Designing a minibinder against a bacterial acyl-CoA thioesterase

Target, a bacterial acyl-CoA thioesterase: MGHNPVMLEHAIERRLLFHEADPAGIAQFHQLFAWMQEAEQSLFRSLGLPLKEYWASGGKRKLGWAKHHASLDFLRPILVDEKVKLRLRLRRMSERTMAFDVVIEGEGEVKARGKLRTVCIQGREDSFKSVPIPKIVREKIELLQKETRKKDK

Starting binder: GLTAEEIAQAYLDRVAPGISLSYTKDPAGRRERLTVEFKGFDPLESLRRLRERNPEAAEFFYEMLGERIAEFIRRN

Folding the sequences together gives this model.
Amino acid sequence: MGHNPVMLEHAIERRLLFHEADPAGIAQFHQLFAWMQEAEQSLFRSLGLPLKEYWASGGKRKLGWAKHHASLDFLRPILVDEKVKLRLRLRRMSERTMAFDVVIEGEGEVKARGKLRTVCIQGREDSFKSVPIPKIVREKIELLQKETRKKDK
Amino acid sequence: GLTAEEIAQAYLDRVAPGISLSYTKDPAGRRERLTVEFKGFDPLESLRRLRERNPEAAEFFYEMLGERIAEFIRRN
């Protein structure tokens, strides 16, 4: 599978809730990682994939997505009641993995930047192996990338 | 001697392998950057496992890291 130069972008919006902040009113660091997970699930939902990353099957192995790398650079505080937008931008789709750039913006500033890598997996709850991204998923992503390219200024 | 960050990371390596934090300067050398990274593990699952297996370490890590992130942001 060759390099895919066309970028897919997906975003969610979140408002920082009081219980998600530390005593100083700043977002707890793990909350930003939770928002990454929400954005990833939102992307897969928009592709028509199950909300759960695994399927029950009558004898077939479950198919899903696992994060094998995530990172965030913390640049500016996110304050209680602040709205932010978390964007995932597909940098690369290989045979088995997708790599995203992550940007969290709010109040006209970048609050955090990072990376997310997810791998297609198949197996049972106690044993999973990486597998090629299913053709139907790859085709849906490629279609969305083509639509984004047409719209791009 | 080891810095507080190096001591914290050594502790994390023992109790929560695959989680790291680092402080670096940007290429211009004017700003510091604090990075939290999860390798080979889902971040939320990694944090959940840490809390279940070693609640004292989890509490220490959350408080220490939260304070350092807040302090870093205020400085920069």

All structures and changes in binding described here are computed, not measured.

Q: The starting binder has no reliable placement on the target. Would its substitutions R31→E, in a loop, and V36→M, in strand 2, likely compromise its hold?

A: Unlikely; the predicted hold tightens, and this variant becomes the incumbent, the best design so far. M36 nestles against target F29, F33 and F74 and pairs its backbone with target L72, while E31 finds no lasting partner. Methionine may fill this aromatic patch better, though neither substitution is tested alone.

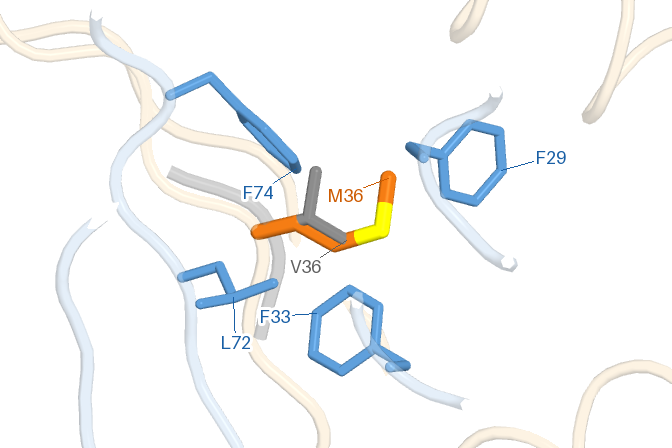
V36→M, with the old side chain gray, the new one orange, and target F29, F33, L72 and F74 blue. Throughout, dashed lines are the polar contacts of just the one model drawn; the description keeps to bonds found in a majority of the models.

Q: Binder L44, in helix 2, rests on target A34, and G66, in helix 3, grazes target F29. Do L44→V and G66→N leave the target bound more firmly?

A: Yes, more firmly in the prediction, and both are kept. V44 touches target A34 and Q37. N66 lies against target Q28 and F29, hydrogen-bonding to the former and to the latter's backbone. These bonds may anchor helix 3, but the credit cannot be divided.

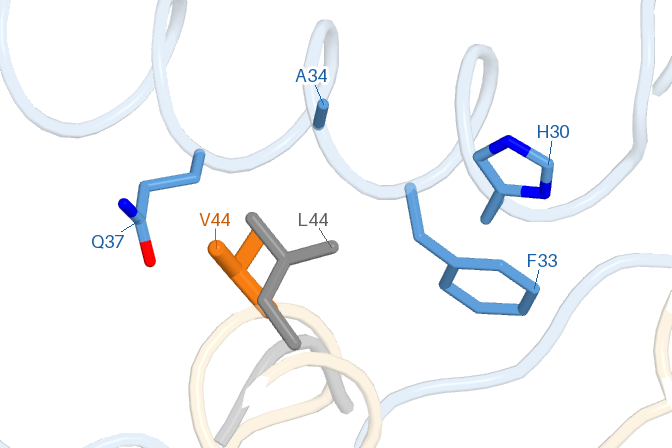
L44→V beside target H30, F33, A34 and Q37.

Q: Binder M36 sits on the aromatic patch, and loop residue F41 brushes target K67 and H68. Would a variant with M36→I and F41→E be preferred over the incumbent?

A: No; neither is predicted to bind better, so the incumbent stays. Both positions keep their contacts, although binder I73 leaves target F74. Isoleucine seems an adequate hydrophobic replacement here.

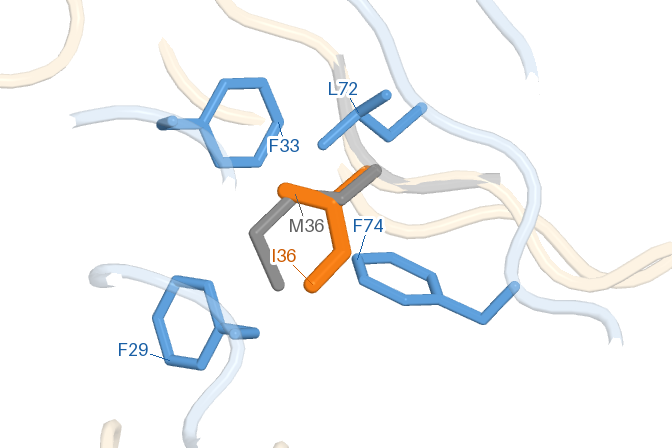
M36→I among target F29, F33, L72 and F74.

Q: Binder R33, in strand 2, forms a salt bridge with target D73, and Y62, in helix 3, leans on target F29 and H30. Tighter or looser binding after R33→A and Y62→S?

A: Looser, as modelled. A33 still touches D73 but cannot pair with its charge, and S62 hardly reaches F29. Either loss could be responsible.

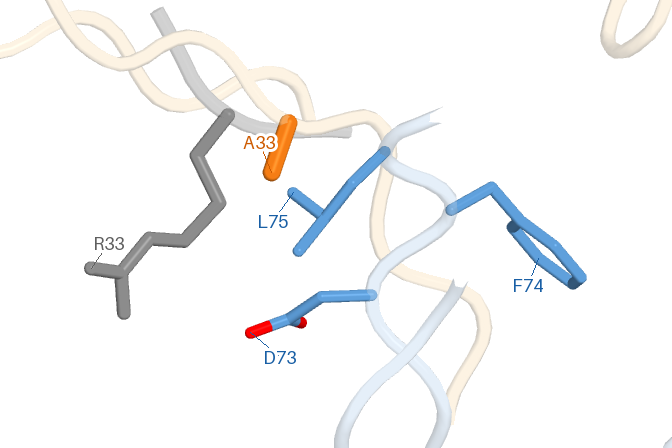
R33→A near target D73, F74 and L75.

Q: Binder N66 hydrogen-bonds to target Q28 and the F29 backbone. Would N66→W likely compromise the hold?

A: Yes, the computed hold weakens. W66 spreads over target D22, I26, A27, Q28 and F29 and hydrogen-bonds to D22, while binder Y62 gains hydrogen bonds to target Q28 and H30. The broader contact apparently cannot make up for asparagine's own bonds.

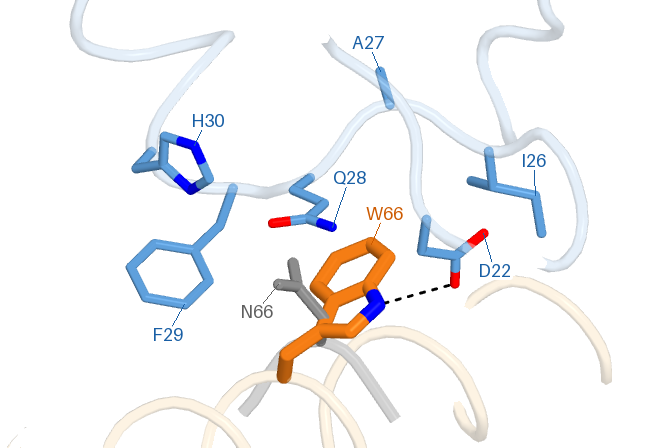
N66→W with target D22, I26, A27, Q28, F29 and H30.

Q: Binder loop residue D42 forms a salt bridge with target K67. I'm curious: does D42→T leave the target bound more firmly?

A: No, far less firmly, by prediction. T42 has no stable contact, and binder P43 loses target A70. The charge pair probably secures this loop and the start of helix 2.

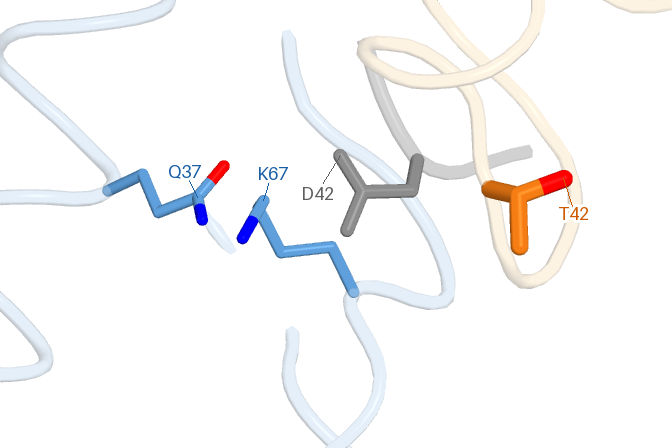
D42→T near target Q37 and K67.

Q: Binder I69, in helix 3, presses against target F29 and F74. Would the I69→M variant be preferred for engaging the target?

A: No, the incumbent is expected to bind far better. The variant cannot be placed reliably, so its contacts are unknown. Perhaps this spot needs isoleucine's compact, branched shape more than a long, flexible chain.

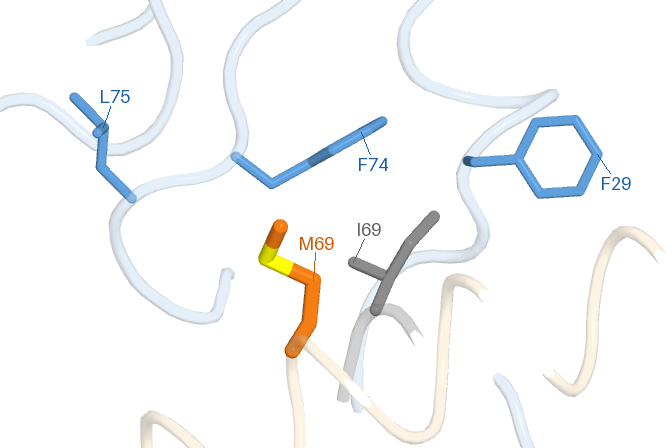
I69→M, overlaid on the earlier design's pose, with target F29, F74 and L75.

Q: Binder K39, in strand 2, skims target H68 and H69, while P43, in helix 2, meets target F33, K67 and A70. Tighter or looser after K39→L and P43→W?

A: Looser, the prediction says. L39 settles on H69, W43 keeps proline's partners, and binder F41 gains target A66. However, binder D42, V44 and L47 lose packing against target K67, A34 and F29, respectively. The bulky tryptophan may displace its neighbors, though its effect is not isolated.

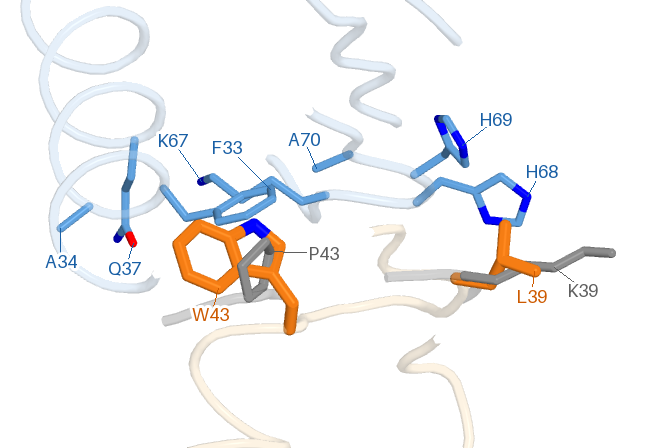
P43→W and K39→L with target F33, K67, H68, H69 and A70.

Q: Binder F38, in strand 2, touches target F33 and pairs backbones with target A70; binder N66 bonds to target Q28 and F29. Would F38→Y and N66→D likely compromise the hold?

A: Yes, severely in the prediction, leaving no dependable bound arrangement. Burying a new hydroxyl or a new charge could be costly, but there are no contacts to show which matters.

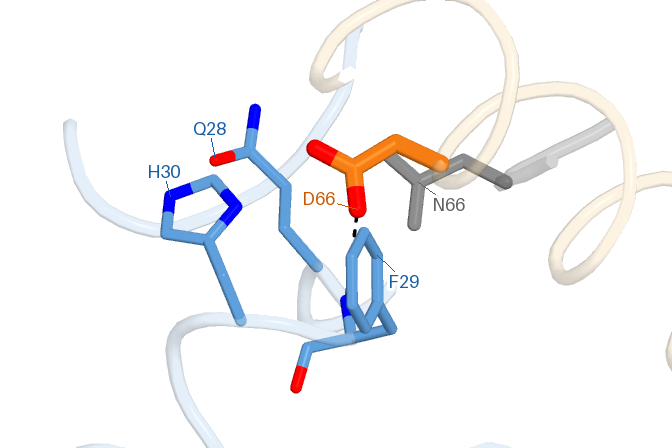
N66→D beside target Q28, F29 and H30.

Q: Does N66→S, shortening the binder side chain that bonds to target Q28 and F29, leave the target held more firmly?

A: No, less firmly, as computed. S66 only grazes F29. Serine is polar too, but presumably too short to make asparagine's hydrogen bonds.

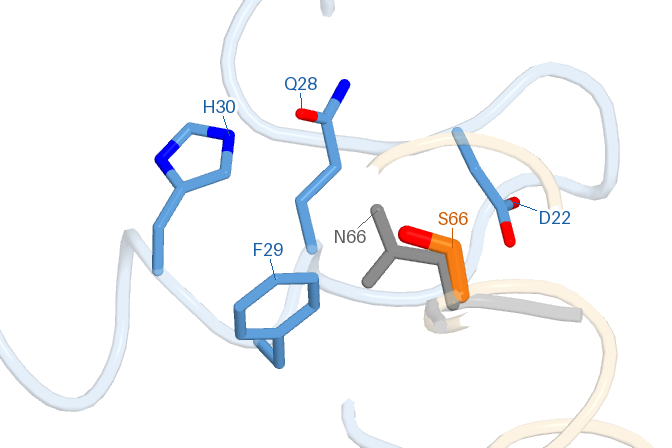
N66→S with target D22, Q28, F29 and H30.

Q: Binder Y62 lies against target F29 and H30. Would the Y62→R variant be preferred?

A: No; predicted binding is about equal, and tyrosine stays. R62 keeps H30 and trades the F29 contact for a hydrogen bond to target Q28, plausibly an even exchange.

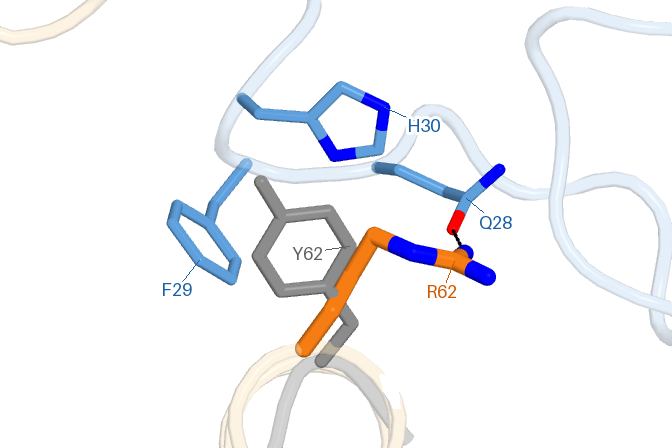
Y62→R beside target Q28, F29 and H30.

Q: Binder I73, in helix 3, contacts target F74, R76 and P77, and the binder's terminal N76 brushes target R76. Tighter or looser after I73→A and N76→D?

A: Neither, really, in the model, so the incumbent stands. A73 retains only P77, and D76 still just brushes R76. Binder F61 and F72 gain packing on target F29 and F74, respectively, which may offset the losses. Meanwhile, binder D42 loses packing on target K67, and binder R75 approaches the similarly charged target R76.

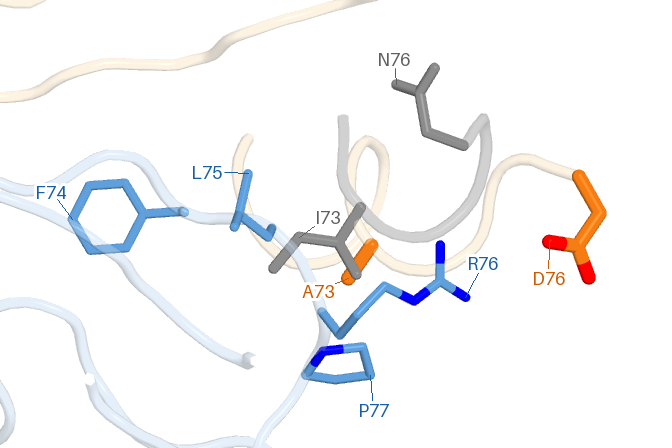
I73→A and N76→D near target F74, L75, R76 and P77.

Q: In binder helix 2, V44 touches target A34 and Q37, and L47 touches target F29 and H30. Would V44→I and L47→Y likely compromise the hold?

A: Yes, a weaker hold is expected. I44 keeps valine's partners, but Y47 makes no lasting contact, and binder N66 loses its hydrogen bond to target Q28. This suggests, without proving, that tyrosine fits poorly in leucine's space.

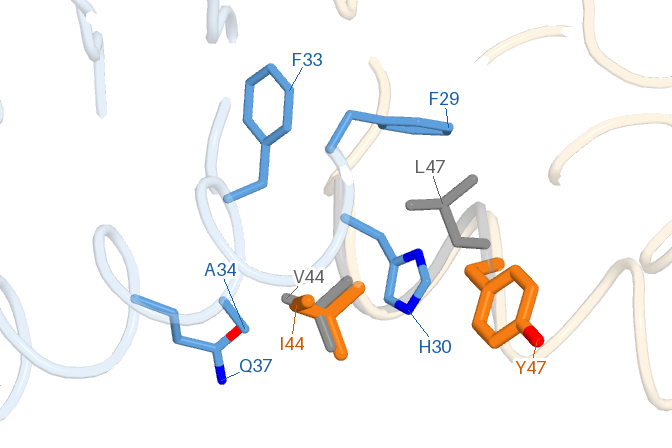
V44→I and L47→Y with target F29, H30, F33, A34 and Q37.

Q: Binder F72, in helix 3, scarcely reaches target F74. Does F72→V leave the target bound more firmly?

A: Yes, far more firmly by prediction, and this variant becomes the incumbent. V72 itself has no persistent target contact. However, binder E31 gains a salt bridge with target R76, and binder R33 and I73 both reach target L75. Removing the ring may let these residues settle closer.

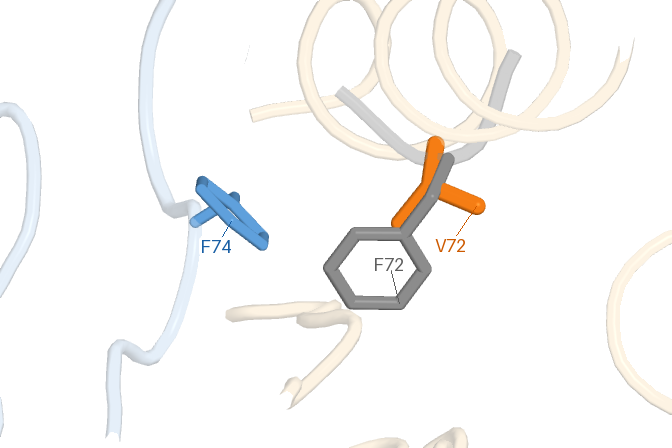
F72→V beside target F74.

Q: Binder R33 now rests on target D73 and L75, keeping its salt bridge with D73. Would a variant with R33→A alone be preferred?

A: No, the incumbent is predicted to bind far better. A33 merely skims target D73, F74 and L75, suggesting that arginine's charge and reach matter.

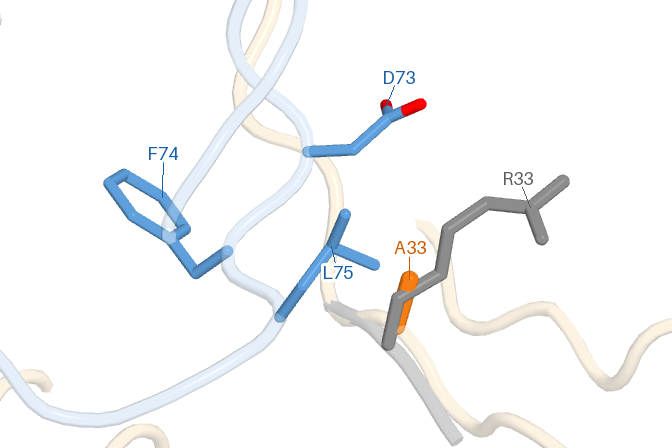
R33→A with target D73, F74 and L75.

Q: Binder M36 contacts target F29, F33 and F74, and L65, in helix 3, also meets F29. Tighter or looser after M36→I and L65→A?

A: Much looser, as modelled. Both positions keep their partners, and only binder N66's packing on F29 disappears, so the contacts explain little. Because M36→I was tolerated in an earlier pairing, losing leucine's bulk is the likelier cause, though it is not tested alone.

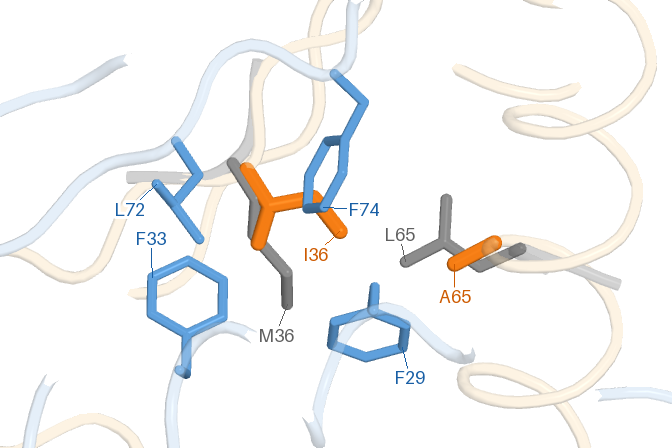
M36→I and L65→A among target F29, F33, L72 and F74.

The best design overall carries R31→E, V36→M, L44→V, G66→N and F72→V. It has a confidently modelled interface and is predicted to bind far better than the start.

Final binder: GLTAEEIAQAYLDRVAPGISLSYTKDPAGREERLTMEFKGFDPVESLRRLRERNPEAAEFFYEMLNERIAEVIRRN

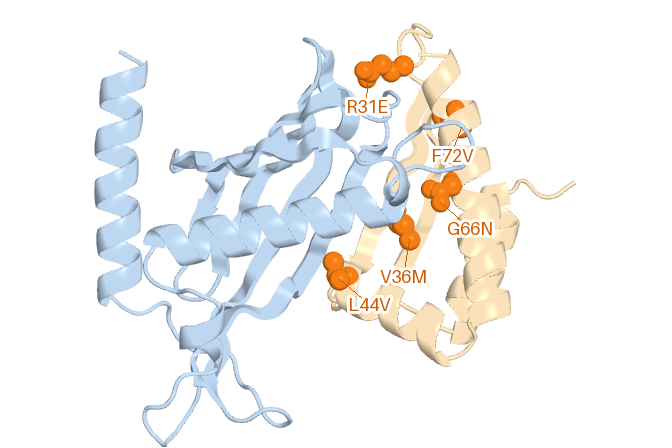
The final complex, with the target pale blue, the binder pale orange, and side chains that differ from the start as orange spheres.

The predictions favor a binder whose strand 2 and following loop pair with the target's backbone: binder L34, M36, F38 and G40 bond to target F74, L72, A70 and H68, respectively. Hydrophobic binder residues M36, F38, P43, L47, L65 and I69 cover the target's aromatic patch of F29, F33 and F74. Around it, binder R33 and D42 supply charges opposite to target D73 and K67, and binder E31 pairs with target R76.

They also favor asparagine at binder position 66 and the smaller valine over phenylalanine at 72, while 62 accepts tyrosine or arginine. They argue against removing the charges at 33 or 42, putting methionine at 69, or putting tryptophan or serine at 66. With less certainty, since these came in pairs, they discourage added bulk at 38, 43 or 47, alanine at 65 and aspartate at 66.